Scientist: The target is a bacterial recombinase, with this sequence: MPARANRRVKFTAEADDDIASAYYWYEEREIGLGEEFLRAIAARISLILRHPEMFPVALDNVRRAILRRFPYEIFYEVVENDLIVHAVFACSQDPERWKRPLRTP

The starting binder is a nanobody, with this sequence: QVQLQESGGGLVQAGGSLRLSCAASGYISYILINAWYRQAPGKEREFVAAINSNDGAFYADSVKGRFTISRDNAKNTVYLQMNSLKPEDTAVYYCAAIGFYDGAFPSYWGQGTQVTVSS

Here is the predicted structure of the unmutated complex.
Amino acid sequence: MPARANRRVKFTAEADDDIASAYYWYEEREIGLGEEFLRAIAARISLILRHPEMFPVALDNVRRAILRRFPYEIFYEVVENDLIVHAVFACSQDPERWKRPLRTP
Amino acid sequence: QVQLQESGGGLVQAGGSLRLSCAASGYISYILINAWYRQAPGKEREFVAAINSNDGAFYADSVKGRFTISRDNAKNTVYLQMNSLKPEDTAVYYCAAIGFYDGAFPSYWGQGTQVTVSS
Repeated sequence: MPARANRRVKFTAEADDDIASAYYWYEEREIGLGEEFLRAIAARISLILRHPEMFPVALDNVRRAILRRFPYEIFYEVVENDLIVHAVFACSQDPERWKRPLRTP
Repeated sequence: QVQLQESGGGLVQAGGSLRLSCAASGYISYILINAWYRQAPGKEREFVAAINSNDGAFYADSVKGRFTISRDNAKNTVYLQMNSLKPEDTAVYYCAAIGFYDGAFPSYWGQGTQVTVSS
């Protein structure tokens, strides 16, 4: 089997809340749509793991990756061997939310 | 592998209460969301409630104010307290967990527990 990247994916408390809130919102509208949203998140994270510097810097060491099928953005940072997902926002949300002090995952 | 087992279902009169439990066993990976779904005969499965890893709780409009989801991490168990039950709540209730592993969000499902609310 091919060796996998050693980098671990960690979600901050804010990112957990973001993903769960979006998942619930989609599931309430249509069963299974939240699962499609999670697959889109996973696909984007997979691409980030292969090419961590591919997406533009939003602030300091935090980068922003836009999803393809859903109007959401992943804010992430590479710290040592960790990929830290700081936030997952709808494109129309206030971007200043993620500029608050970062929580350790 | 996470394995989920529901319990606490049964027959109850309208206005009554039941508490469902969802015990997790096996290798417990990172769990992002625990949820309850239900499916009545002849209907599509529907979302009931969810709790995230930060204990944020979410409810379908049809159960809001009557049902409460909670978690006991020491017992690896998620609960659904169902109060003020109505005949429309009659369904098989499934617990689910969504984790994160190897770049994916795998879902795990229990086999279901029957809740029957008589008028």

Numbering each chain sequentially, where do they meet?

Colleague: Mostly along the target's helices. The nanobody's CDR1 and CDR2 loops cover the stretch from target A13 to Y24, including the acidic D16 and D17. Framework Y37 hydrogen-bonds to target Y23 and E27, while CDR3 lies against a hydrophobic patch that includes target V9, F11, L38, I41 and A42. Every structure and binding verdict here comes from computation, not measurement.

Scientist: Take a binder mutant with L32V, I98L and G103F. L32 rests on target D16 and I19, I98 on Y23 and L38, and G103 grazes A42. Is the combination likely to harm binding?

Colleague: Yes, it is predicted to be very harmful, so the starting design remains the current lead. No reliable bound arrangement emerges. A bulky ring replacing glycine could crowd the interface, but the blame cannot be assigned to any one mutation.

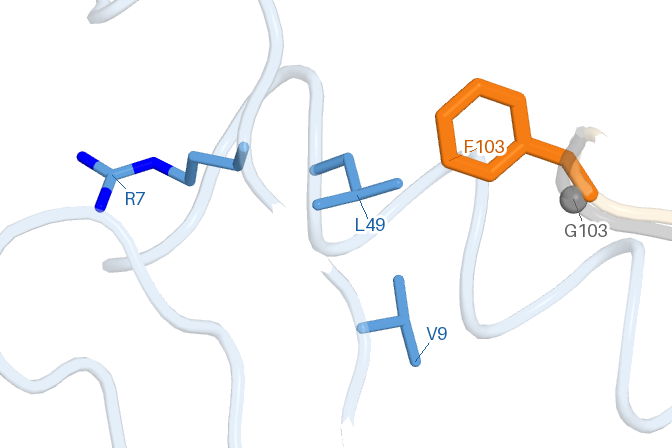
G103F near target R7, V9 and L49, with the old side chain gray, the new one orange and target residues blue. The close-ups each come from a single predicted structure, whose polar contacts are dashed; the discussion ignores those that don't recur across predictions.

Scientist: Would you expect I33F, Y59I and F105W together to help engagement? Binder I33 touches target A20 and Y23, Y59's backbone hydrogen-bonds to Y24, and F105 sits against F11, L38, I41 and A42.

Colleague: No, they are expected to hinder it, and are dropped. Those contacts persist, and the tryptophan adds target I19 and a hydrogen bond to L38's backbone. Elsewhere, binder Y30 reaches target F11, while binder N52 loses A20. The larger rings may disturb the fit despite their added contacts.

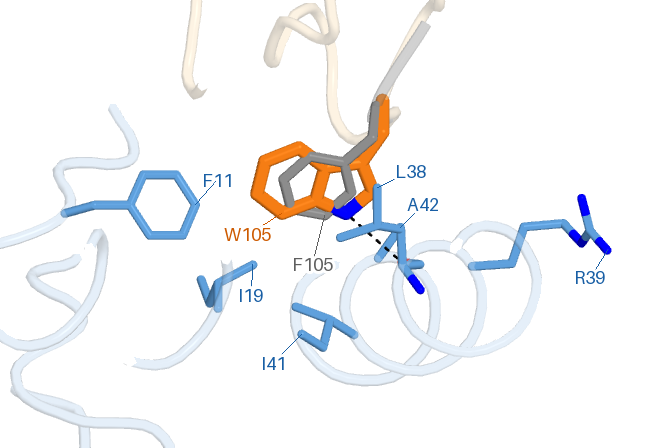
F105W among target F11, I19, L38, R39, I41 and A42.

Scientist: Now combine L32V with I33T and N54F. Binder L32 and I33 lie along target D16 to Y23, and N54 hydrogen-bonds to D17 and the backbone of A13. Which way does predicted binding move?

Colleague: Sharply downward, and the model cannot place this mutant with confidence. Phenylalanine cannot make asparagine's side-chain hydrogen bonds, and the other mutations trim hydrophobic surface, so any of them could contribute.

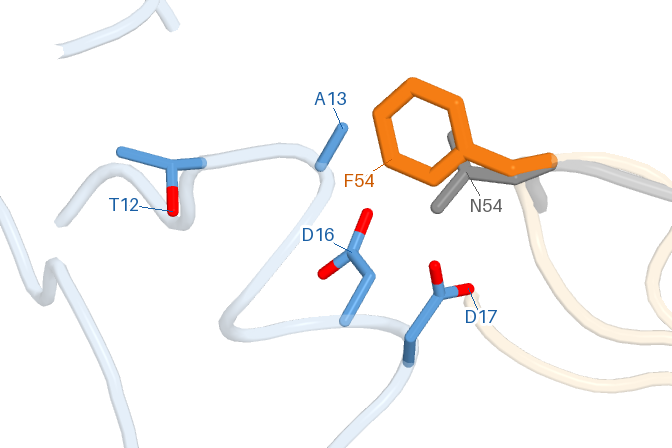
N54F, laid onto the earlier design's pose, near target T12, A13, D16 and D17.

Scientist: L32K alone replaces the leucine lying against target D16 and I19. Ranked against the current lead, which is predicted to bind more strongly?

Colleague: The mutant appears stronger and becomes the current lead. K32 forms a salt bridge with target D16 and touches F11, although binder Y30 loses its hydrogen bond to D16. Lysine probably suits this boundary because its hydrocarbon stem can lie against a ring while its positive tip meets the acid.

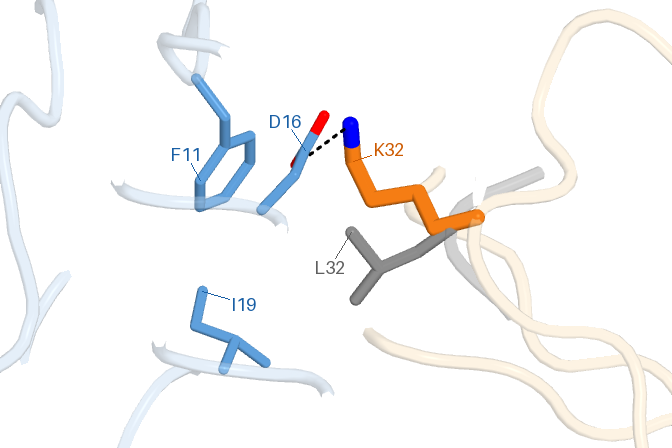
L32K beside target F11, D16 and I19.

Scientist: Binder I51, in CDR2, has no consistent contact with the target. True or false: I51V would boost predicted affinity.

Colleague: False; it stays about level, and I51 is kept. Valine makes no lasting contact either, so the interface probably has little use for the missing methyl group.

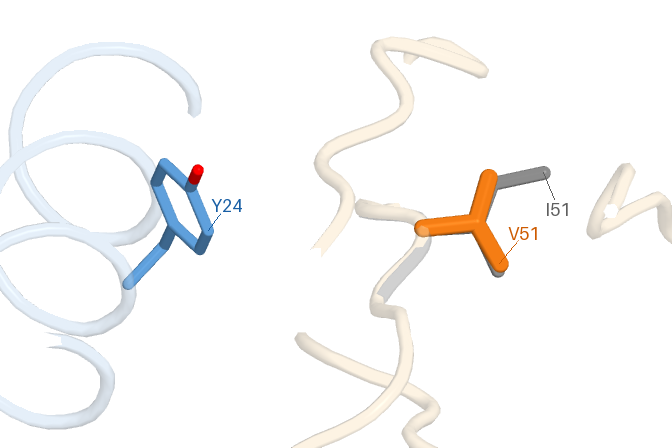
I51V with target Y24.

Scientist: G103V adds a side chain in CDR3, where glycine only brushes target A42. Is that likely to be harmful?

Colleague: Yes, predicted binding weakens, so glycine stays. Valine reaches target I45, and binder F100 gains D16 and I19. However, binder K32 loses target F11, S53 loses its hydrogen bond to D16, and N54 no longer rests on A13. Accommodating the valine here seems to unsettle the other loops.

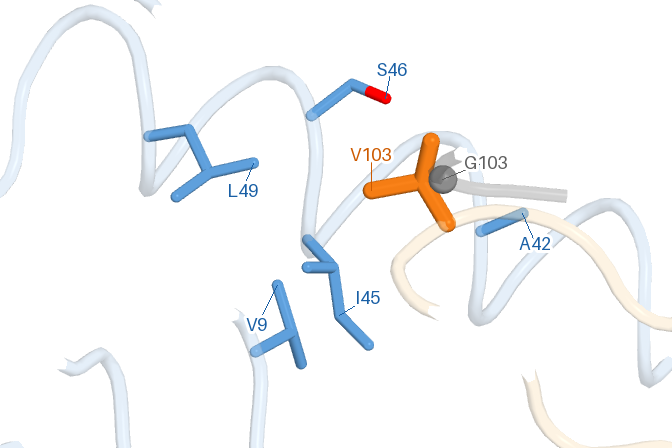
G103V near target V9, A42, I45, S46 and L49.

Scientist: Binder S53, in CDR2, hydrogen-bonds to target D16. Would you expect S53M to help engagement?

Colleague: No, modelled engagement seems unaffected, and the current lead stands. Methionine gives up the hydrogen bond and leans against D16 instead. Either that contact compensates or the bond contributes little, as often happens when water competes for the same partners.

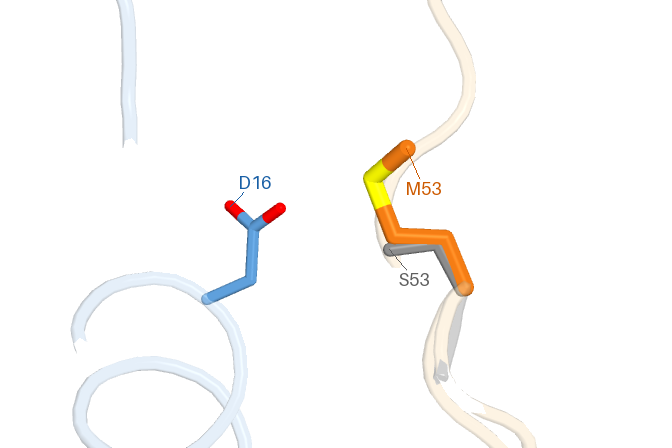
S53M beside target D16.

Scientist: I51W puts a large ring where isoleucine has no steady partner on the target. In which direction does computed binding go?

Colleague: Downward, so it is not kept. The nanobody shifts, and W51's backbone hydrogen-bonds to target Y24. Binder F47 loses Y24, S53 loses its bond to D16, K32 moves its packing from F11 to D16, and F100 picks up D16 and I19. Since the smaller valine is tolerated, the likely trouble is bulk forcing a less favorable seating.

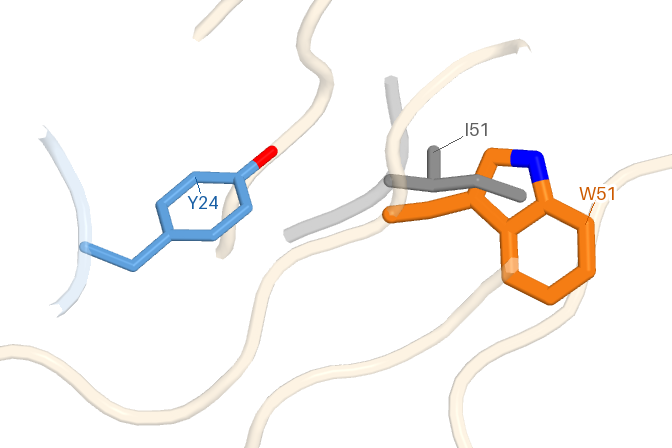
I51W with target Y24.

Scientist: Consider K32D, N54L and F100I. Binder K32 pairs with target D16 and touches F11, N54 hydrogen-bonds to A13 and D17, and F100 covers V9, F11 and I45. Which ranks higher, mutant or current lead?

Colleague: The current lead is predicted to bind far more strongly, and the mutant finds no convincing placement. Aspartate would plausibly repel target D16, leucine lacks asparagine's polar group, and isoleucine lacks the broad aromatic face. Their separate costs are unknown.

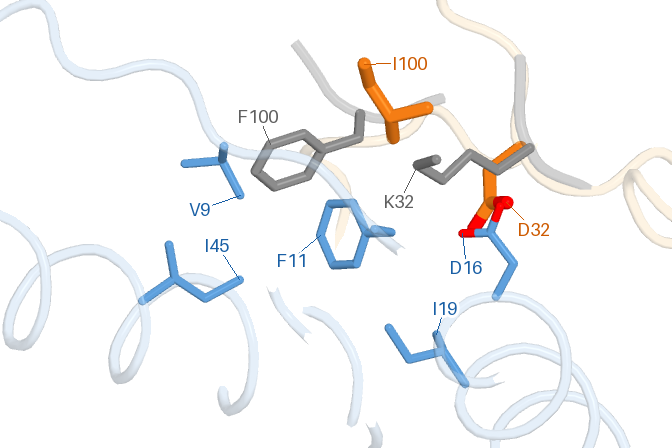
F100I and K32D, laid onto the earlier design's pose, near target V9, F11, D16, I19 and I45.

Scientist: Binder G56 has no regular contact, I98 touches target Y23 and L38, and G103 skims A42. True or false: G56L, I98V and G103V together would raise predicted affinity.

Colleague: False; it is roughly unchanged, and none is carried forward. Binder L56 meets target D17, V98 keeps Y23 but loses L38, and V103 only brushes the hydrophobic patch. Binder Y37 also settles against target E27, while S53 loses its bond to D16. Since G103V alone is unfavorable, its companions apparently offset it.

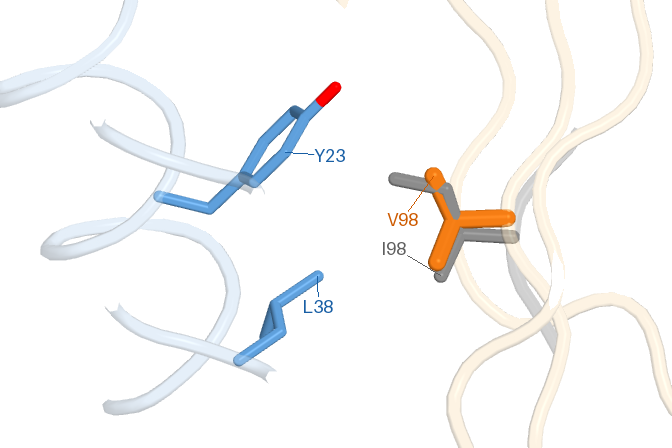
I98V beside target Y23 and L38.

Scientist: Are K32L, F100L and F105M likely to be harmful together? Binder K32 engages target D16 and F11, F100 lies on V9, F11 and I45, and F105 on L38, I41 and A42.

Colleague: Yes, the predicted loss is large. L32 returns to target D16 and I19 without a salt bridge, L100 touches F11, I41 and A42, and M105 lies on L38 and R39. Binder I33 loses target A20, and new framework contacts with E27 and I31 do not rescue the mutant. Giving up the charge pair and both rings probably costs too much.

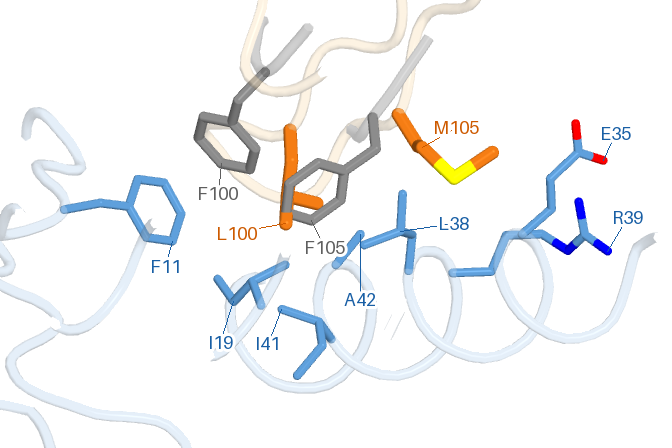
F100L and F105M among target F11, I19, E35, L38, R39, I41 and A42.

Scientist: Would you expect F105I alone to help, replacing the ring on target L38, I41 and A42?

Colleague: No, it is expected to hinder engagement severely, and no dependable complex is predicted. Isoleucine is hydrophobic too, but shorter and branched near the backbone, which suggests that shape and reach matter here.

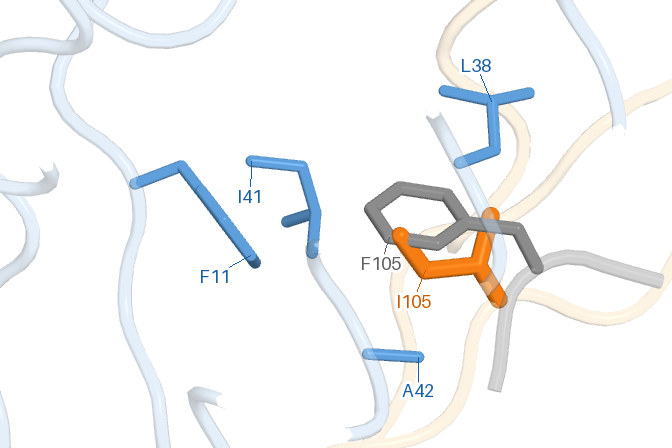
F105I near target F11, L38, I41 and A42.

Scientist: F58Y adds a hydroxyl to the CDR2 ring resting on target S21 and Y24. Which way does predicted binding change?

Colleague: Neither way appreciably, so the current lead stays. Tyrosine keeps those contacts, touches target A20 and hydrogen-bonds to S21. The new bond may only repay the cost of taking the hydroxyl out of water.

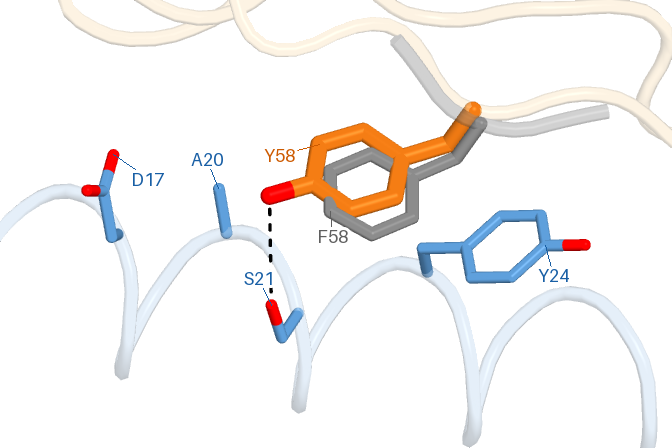
F58Y beside target D17, A20, S21 and Y24.

Scientist: F105M, by itself, swaps the ring against target L38, I41 and A42 for a flexible chain. How does it rank against the current lead?

Colleague: The current lead is much stronger in the predictions. Methionine still touches target L38 and A42 but loses I41. Together with F105I, this suggests that the patch favors phenylalanine's broad, rigid surface.

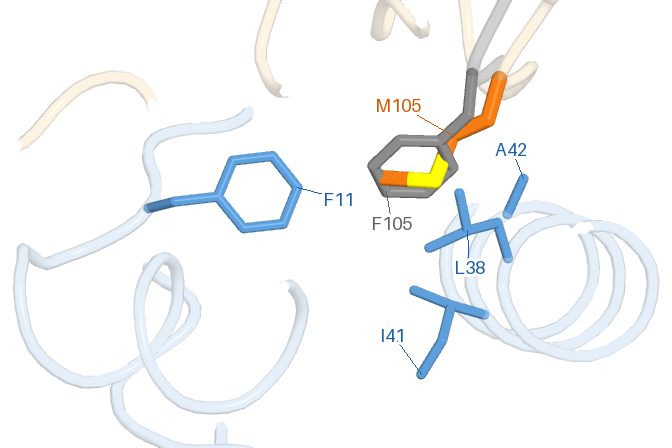
F105M near target F11, L38, I41 and A42.

Scientist: Binder A50, in CDR2, makes no persistent target contact. True or false: A50Y would improve computed affinity.

Colleague: False; it goes down, and alanine stays. Tyrosine meets target A20 and Y24 and hydrogen-bonds to S21, and binder R45 gains a salt bridge with E27. But binder Y37 loses its hydrogen bonds to target Y23 and E27, and I33 comes off Y23. The new ring seems to displace interactions worth more than it adds.

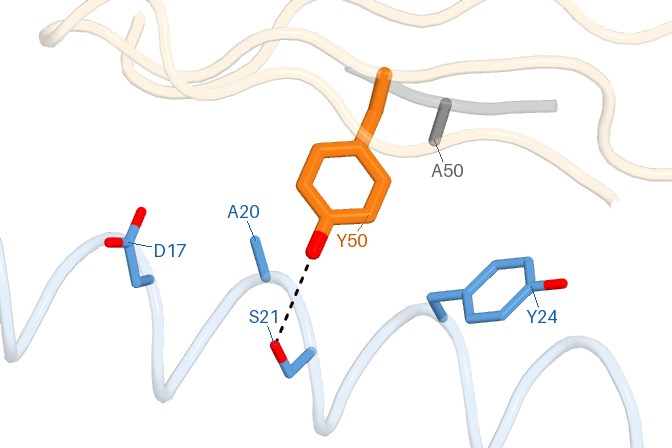
A50Y beside target D17, A20, S21 and Y24.

Scientist: Take S29D, F58A and G103V. Binder S29, in CDR1, has no stable contact, F58 rests on target S21 and Y24, and G103 grazes A42. Is this mutant likely to harm binding?

Colleague: No, it is predicted to be beneficial and becomes the current lead. V103 now nestles against target I45, S46 and L49, A58 keeps only Y24, and D29 has no steady partner. Binder S53 loses its bond to target D16. Removing the ring at 58 may let the valine seat better, but that is conjecture: G103V alone is unfavorable, and neither companion is tested separately.

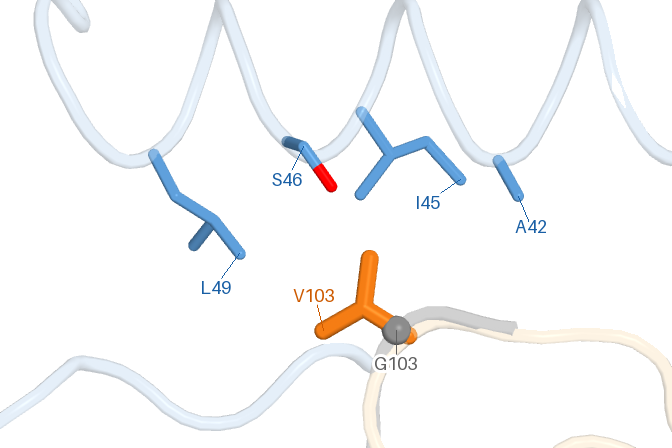
G103V beside target A42, I45, S46 and L49.

Scientist: Which design is best overall?

Colleague: That one, carrying S29D, L32K, F58A and G103V. It has a confidently modelled interface and is predicted to bind far better than the start. Its sequence is: QVQLQESGGGLVQAGGSLRLSCAASGYIDYIKINAWYRQAPGKEREFVAAINSNDGAAYADSVKGRFTISRDNAKNTVYLQMNSLKPEDTAVYYCAAIGFYDVAFPSYWGQGTQVTVSS

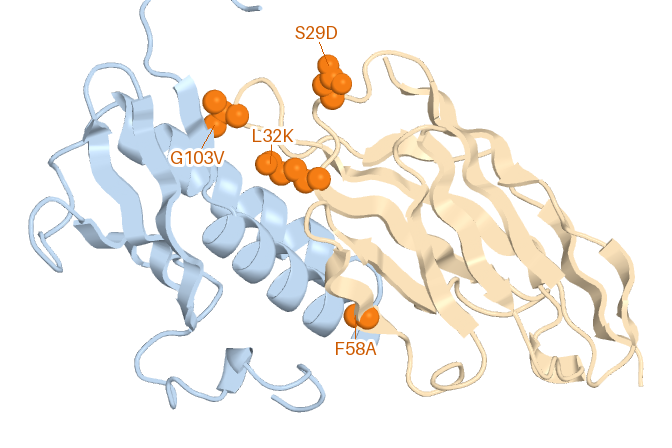
The whole final complex, with the target pale blue, the binder pale orange and side chains that differ from the start as orange spheres.

Scientist: So what does this target want from a binder?

Colleague: The predictions favor lysine at binder position 32, facing target D16, and phenylalanine at 105, against L38, I41 and A42. Single mutations support both. The best design also keeps hydrophobic I33, I98 and F100, with N52 and N54 hydrogen-bonding to target D17, and Y37 to Y23 and E27, though their individual worth is untested. Valine at 103 extends the interface toward target I45 and L49, but is favored only alongside S29D and F58A.

The predictions argue against large rings at binder 50 and 51, isoleucine or methionine at 105 and, less certainly, an acid at 32. Gaining a hydrogen bond at 58 or losing one at 53 changes little, so a new contact is best judged by what it does to the rest of the interface.